The binder covered a mostly helical face of a bacterial YhcG N-terminal domain-containing protein, where hydrophobic side chains lie among threonines, asparagines and arginines. It was a 63-residue minibinder with three helices. Every structure and binding effect described here was inferred by computation, and none was observed experimentally.

Target sequence: MKFEFLVNTIQQTHTALQQSAVTAINRHITIRNWLIGFYIVEYEQKGEDRATYGENLLQNLSERFDNKGLSCRNLKLFRQFYQTYPQIRRSLTAQLMLP

Starting binder: QVTFREFLEAQIEFFRRERRRARESGRAEEPVSPEFFDRATDRFIRRFRRETGDRDPERFLFQ

The two are predicted to dock like this:
């Protein structure tokens, strides 16, 4: 009985903390993908030098990154993700987004 | 194997459907809470794993 309690307690701890970490990772992915889109739209609307890039913004931005996950096509998808849920901006800036 | 682009496309489609569902329930244009964002993420990941068989979407953190 004491040994079986130890076994079950260790297994539950191992599984629960692993699941909690996985959940946090997936929430970070969602927030990141949305935030990238938000920052692109903020620059398109308020960037002091936005006229320099115009319709070439995402191409120029992707060329600065050495990262296939930040390709021009993926930057368009991040922007689209934000545009699907722009009202989250006000909730997140009040509670989660620091700048 | 699912690519990051395919993951993003599925994510956008899922969240778009969640917004439409909320609108049809009479909650359209309401501010969306961080708790909604978290719940929708959990549902999306569960559905994504089931439909694609991809068991490790967590790797996309590093894309």

The binder's first helix ran along the target's Asn74, Leu77, Phe78, Phe81 and Tyr85, and its Gln11 hydrogen-bonded to the target's Thr30 and Asn33. Val32, in the following binder loop, lay against the target's Tyr85, Gln87 and Ile88. The second and third helices covered the target from Val22 to Arg32, with a salt bridge from the binder's Asp38 to the target's Arg27. Each round made several changes to the best design so far, the template, and was judged against it.

In the first round, E29G+E30R+I45F was predicted to improve binding and became the template. Ile45, on the second helix, had touched only the target's Asn26; the larger phenylalanine also reached its Ile29, plausibly covering more hydrophobic surface. Neither new loop residue made a steady contact, and the binder's Glu58 lost its hydrogen bond to the target's Asn26. Phe45 offered the most visible explanation, but its effect was not isolated.

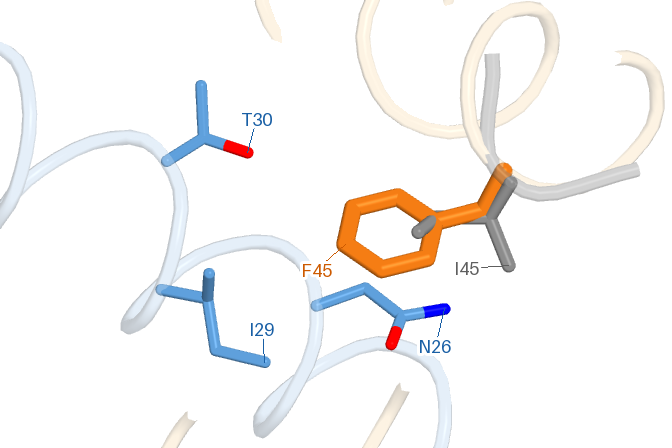
I45F beside the target's Asn26, Ile29 and Thr30, with the old side chain gray, the new one orange and target residues blue. Dashes in these pictures mark polar contacts in a single prediction; the text goes by what most predictions agree on, which may be fewer bonds.

With L8F+F37I+E58D, the modelled interface deteriorated sharply, and the template stayed. The ring at position 8 traded the target's Asn74 for Phe81. Isoleucine at 37, on the second helix, lost the target's Ile31, though it gained a backbone hydrogen bond with Ser91. The shorter Asp58, on the third helix, no longer reached the target's Val22. A poorer fit at any of these hydrophobic spots could have contributed.

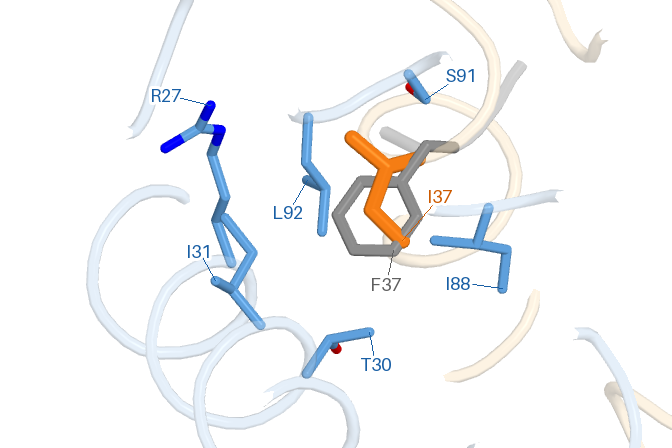
F37I among the target's Thr30, Ile31, Ile88, Ser91 and Leu92.

F4L+T41L+F60Y was predicted to impair binding severely and was dropped. Phe4, early in the first helix, had lain against the target's Gly69 and Phe78, and leucine kept only Gly69. Leu41 moved from the target's Asn26 to Arg27 and Thr30, while the binder's Phe37 lost those parts of its seat formed by the target's Thr30 and Ile31, perhaps through crowding. Tyr60 preserved the backbone hydrogen bond to the target's Arg32.

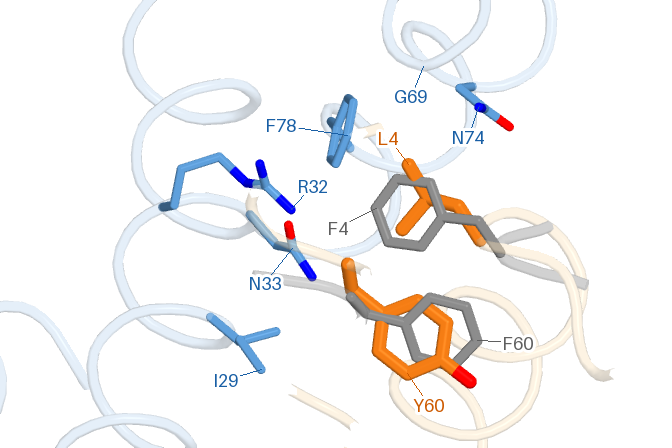
F4L and F60Y with the target's Ile29, Arg32, Asn33, Gly69 and Phe78.

Next came Q1E+Q11F+V32F, and predicted binding fell steeply. The variant could not be placed reliably on the target and was set aside. Phenylalanine cannot make Gln11's side-chain hydrogen bonds, and a ring at 32 may have been too bulky for the valine's place beside the target's Tyr85 and Ile88. Gln1 had made no steady contact.

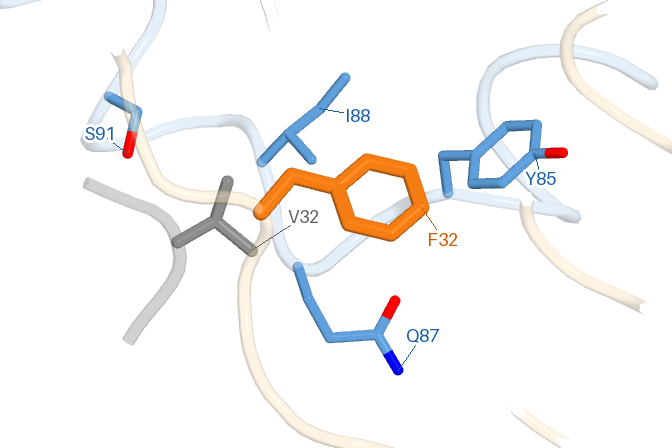
V32F near the target's Tyr85, Gln87, Ile88 and Ser91.

Q11E+F37I+L61F also brought a large predicted impairment and was discarded, with no trustworthy arrangement of the complex to inspect. Glutamate would have put a charge next to the target's Phe81, isoleucine removed the broad ring at 37, and phenylalanine enlarged a third-helix leucine that had rested on the target's Ile25 and Ile29. These possible causes could not be separated.

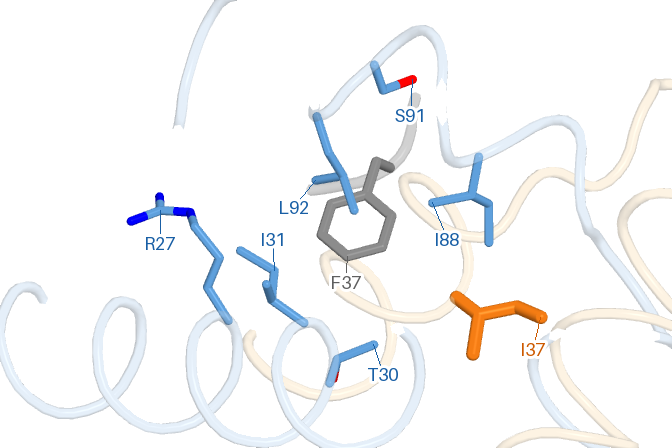
F37I, laid onto the template's pose, with the target's Thr30, Ile31, Ile88 and Leu92.

The template then received L8Y+F45L+P57A. The modelled interface deteriorated badly, the binder's position became uncertain, and nothing was kept. Leu8 had fitted among the target's Asn33, Asn74, Leu77 and Phe78, where a tyrosine may have lacked room. Leucine at 45 removed the ring that reached the target's Ile29, a residue the binder's Pro57 had only grazed.

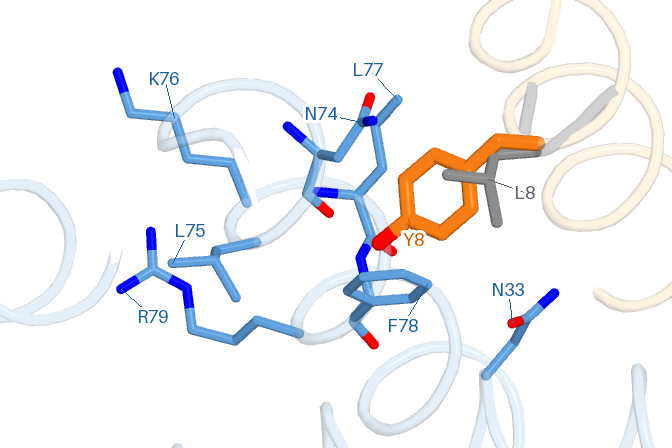
L8Y, laid onto the template's pose, with the target's Asn33, Asn74, Leu77 and Phe78.

F36E+T41V+D42R, all on the second helix, left predicted binding about the same and was not adopted. Glu36 gave up the phenylalanine's contact with the target's Tyr85, while Val41 kept the target's Asn26 and added Thr30. Position 42 stayed clear of the target. Gains and losses may have cancelled, or each may have been small.

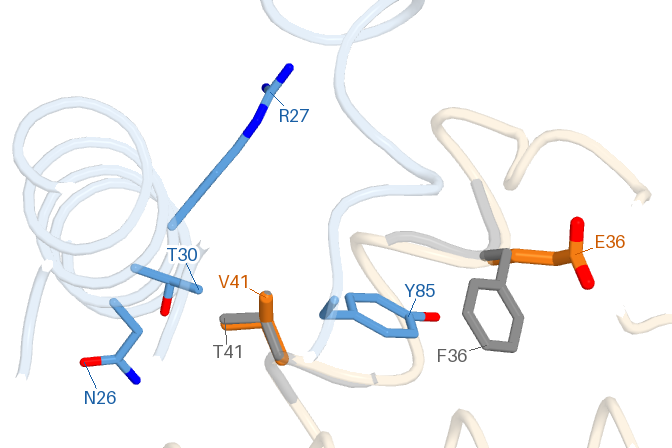
T41V and F36E with the target's Asn26, Arg27, Thr30 and Tyr85.

For F7V+G29E+F62W, the prediction was much weaker binding, so the template stood. Valine at 7, on the first helix, fell short of the target's Ile29, and the binder's Phe45 lost that residue too. Uncovering this hydrophobic side chain was a plausible cost. The restored Glu29 in the binder's loop made no steady contact, and Trp62, like the phenylalanine, only brushed the target's Arg32.

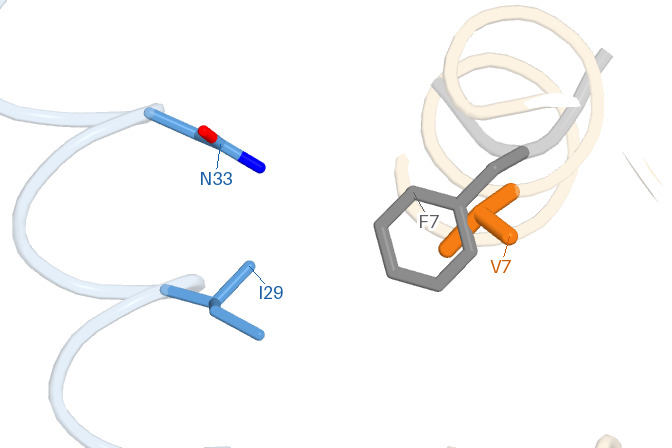
F7V beside the target's Ile29 and Asn33.

Under F36L+T41A+E58L, the modelled interface deteriorated greatly, and the changes were left behind. Leu36 had only a faint contact with the target's Tyr85, but Ala41 still met its Asn26, and Leu58 still met its Val22 and Ile25. Those local differences explained little. Farther away, the binder's Phe4 lost the target's Gly69 and Phe78, and its Phe7 lost the target's Ile29, suggesting a less well seated first helix.

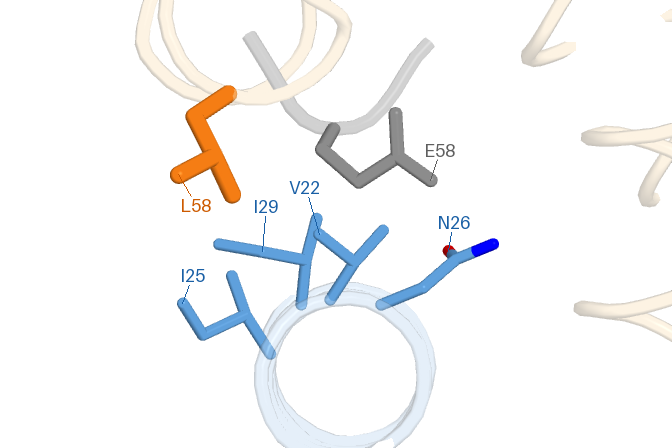
E58L with the target's Val22, Ile25, Asn26 and Ile29.

Q11H+A22Y+E58H was predicted to impair binding heavily and went no further. His11 retained the hydrogen bonds to the target's Thr30 and Asn33. Tyr22, late in the first helix, skimmed the target's Tyr85 as alanine had. His58 exchanged contact with the target's Val22 for a hydrogen bond to Asn26, and the binder's Val32 lost the target's Gln87. The contacts did not account for so large a drop.

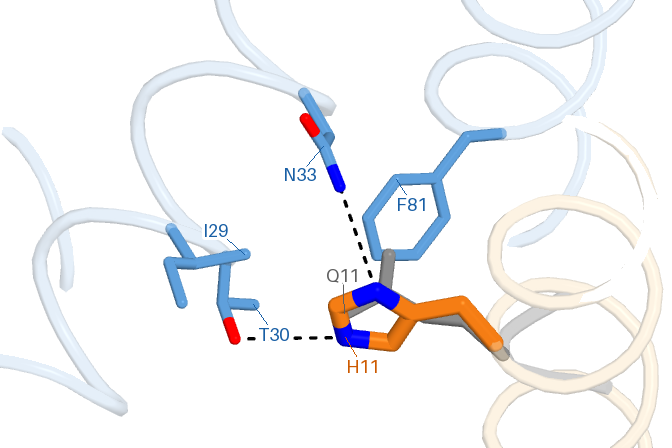
Q11H with the target's Ile29, Thr30, Asn33 and Phe81.

With V2P+S25R+T41V, the modelled interface improved, and this became the template. Valine has threonine's shape with a methyl in place of the hydroxyl, and it again added the target's Thr30 to the Asn26 contact. Neither Pro2, near the binder's N-terminus, nor Arg25, on its first helix, touched the target steadily, though they may have affected the binder's own fold. Since T41V had also appeared in a neutral round, the credit belonged to the combination.

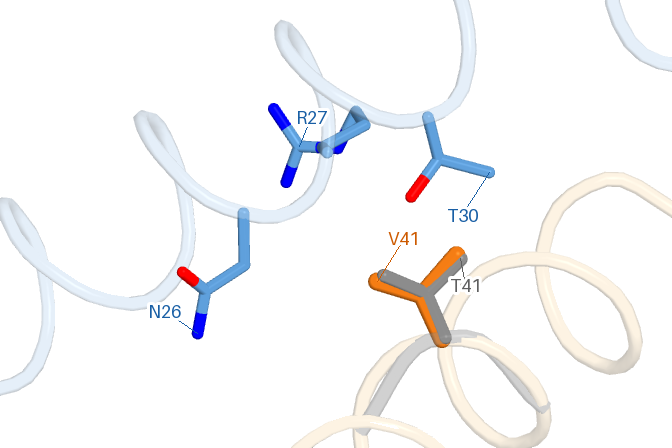
T41V beside the target's Asn26, Arg27 and Thr30.

F4L+Q11D+F62Y caused a large predicted loss of binding and was rejected. Leu4 once more failed to reach the target's Phe78. Asp11, shorter than glutamine and charged, still touched the target's Phe81 but lost the hydrogen bonds to Thr30 and Asn33, possibly leaving its charge poorly compensated. Tyr62 remained peripheral. The whole binder shifted, and its Arg19 lost a hydrogen bond to the target's Gln87.

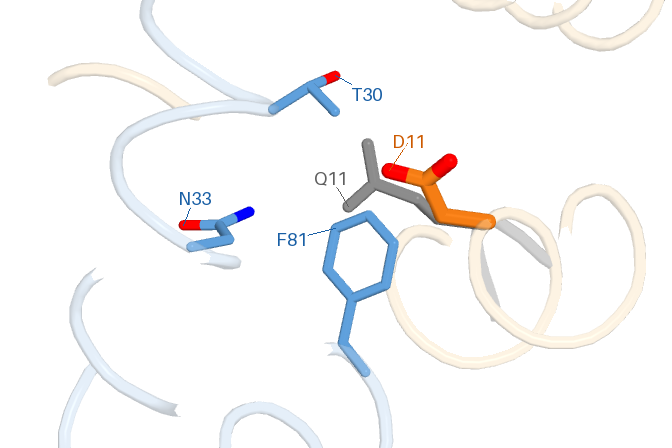
Q11D with the target's Thr30, Asn33 and Phe81.

After I12L+P34K+P57A, predicted binding was essentially unchanged, as was the template. Leu12, on the first helix, kept the target's Gln80 but lost Leu77 and Phe81. Lys34, at the start of the second helix, kept the target's Gln95, lost Ser91 and brought a positive charge near Arg27. Ala57 stayed marginal. The binder's loop lost hydrogen bonds with the target's Ser91 but gained one with Gln87, which may have compensated.

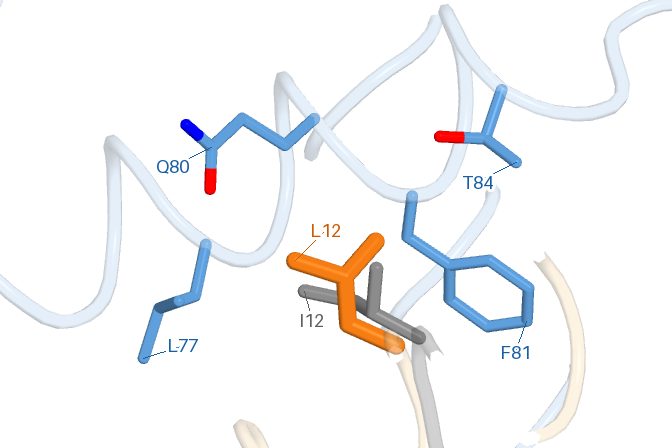
I12L with the target's Leu77, Gln80, Phe81 and Thr84.

R5N+L8I+E9S, all on the first helix, made no appreciable difference to the modelled interface and was not carried forward. Asn5 still touched the target's Arg73 while removing a like-charge pairing. Ile8 retained the target's Asn74, Leu77 and Phe78 but lost Asn33, and Ser9 hardly reached the target's Leu77. Relief of repulsion might have offset the thinner contact.

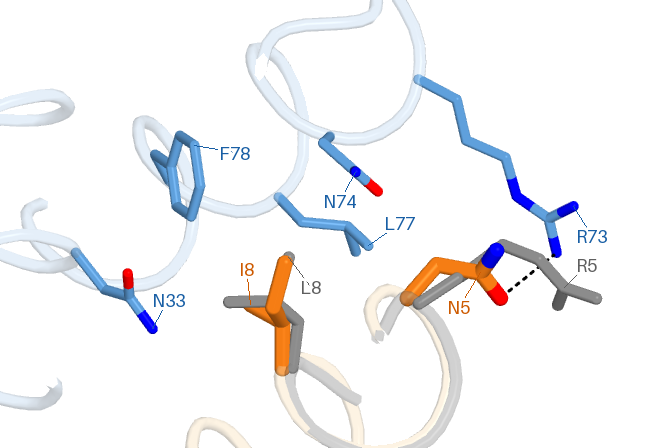
L8I and R5N with the target's Asn33, Arg73, Asn74, Leu77 and Phe78.

Predicted binding also held level with Q11M+I12V+R30E, and the template was retained. Methionine gave up Gln11's hydrogen bonds but lay against the same target residues, Thr30, Asn33 and Phe81. Those bonds thus seemed dispensable when a flexible, uncharged chain filled the space. Val12 lost the target's Leu77 while keeping Gln80 and Phe81, and the binder's Glu30 made no steady contact.

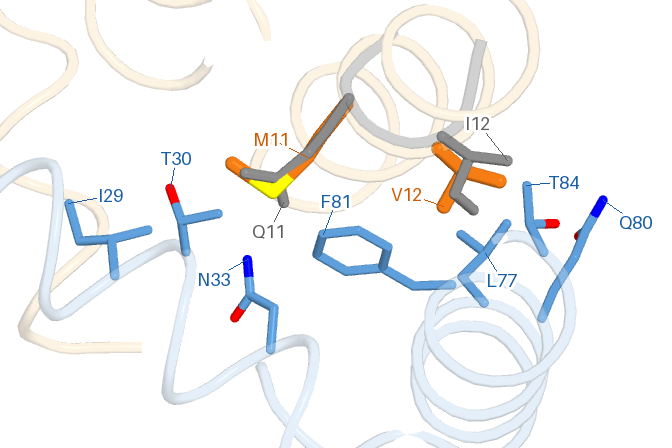
Q11M and I12V with the target's Thr30, Asn33, Leu77, Gln80 and Phe81.

Q11R+F15R+V32I was predicted to impair binding drastically, yielded no dependable placement, and was not kept. Phe15, in the middle of the first helix, had rested on the target's Thr30, Phe81, Tyr85 and Ile88. Arginines at 11 and 15 would have brought positive charges onto this largely nonpolar surface, a likely penalty. The extra bulk of Ile32 might also have disturbed the loop's hydrogen bonds to the target's Ser91.

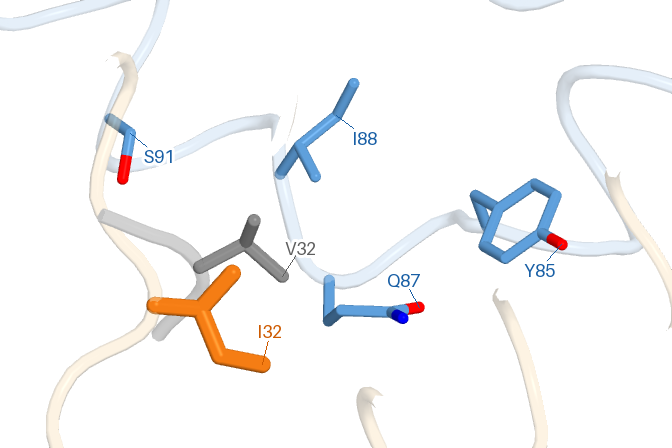
V32I near the target's Tyr85, Gln87, Ile88 and Ser91.

The best design overall was the template carrying E29G+E30R+I45F and V2P+S25R+T41V. It was predicted to bind far better than the starting binder, and its interface was modelled with confidence.

Final binder: QPTFREFLEAQIEFFRRERRRARERGRAGRPVSPEFFDRAVDRFFRRFRRETGDRDPERFLFQ

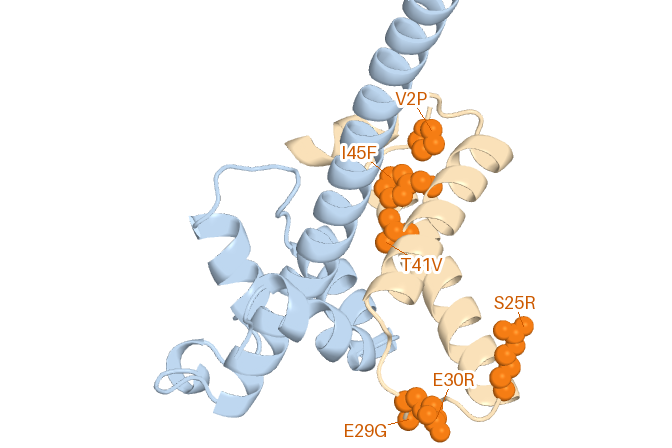
The whole final complex, with the target pale blue, the binder pale orange and side chains that differ from the start as orange spheres.

For this target, the predictions favored broad hydrophobic coverage with well-matched side-chain sizes, although changes always came in groups and single positions remain inferences. On the first helix, they favored phenylalanine at 4 for the target's Phe78, at 7 for its Ile29, and at 15 for its Phe81 and Tyr85. Position 8 suited leucine or isoleucine, and position 11 an uncharged, flexible glutamine or methionine. Positions 5, 9 and 12 were more forgiving.

Elsewhere, the favored binder kept a compact Val32 by the target's Ile88 and Ser91, and Phe37 across its Thr30, Ile31, Ile88 and Leu92. It paired Asp38 with the target's Arg27, and set Val41 and Phe45 over the target's Asn26, Ile29 and Thr30. Glu58 and Leu61 covered the target's Val22, Ile25 and Ile29, while the third helix's backbone engaged the target's Arg32. The predictions argued against rings at binder positions 8, 11 or 32, charge at 11 or 15, smaller side chains at 4, 7 or 37, and replacing Glu58, since each appeared only in variants with much poorer modelled binding.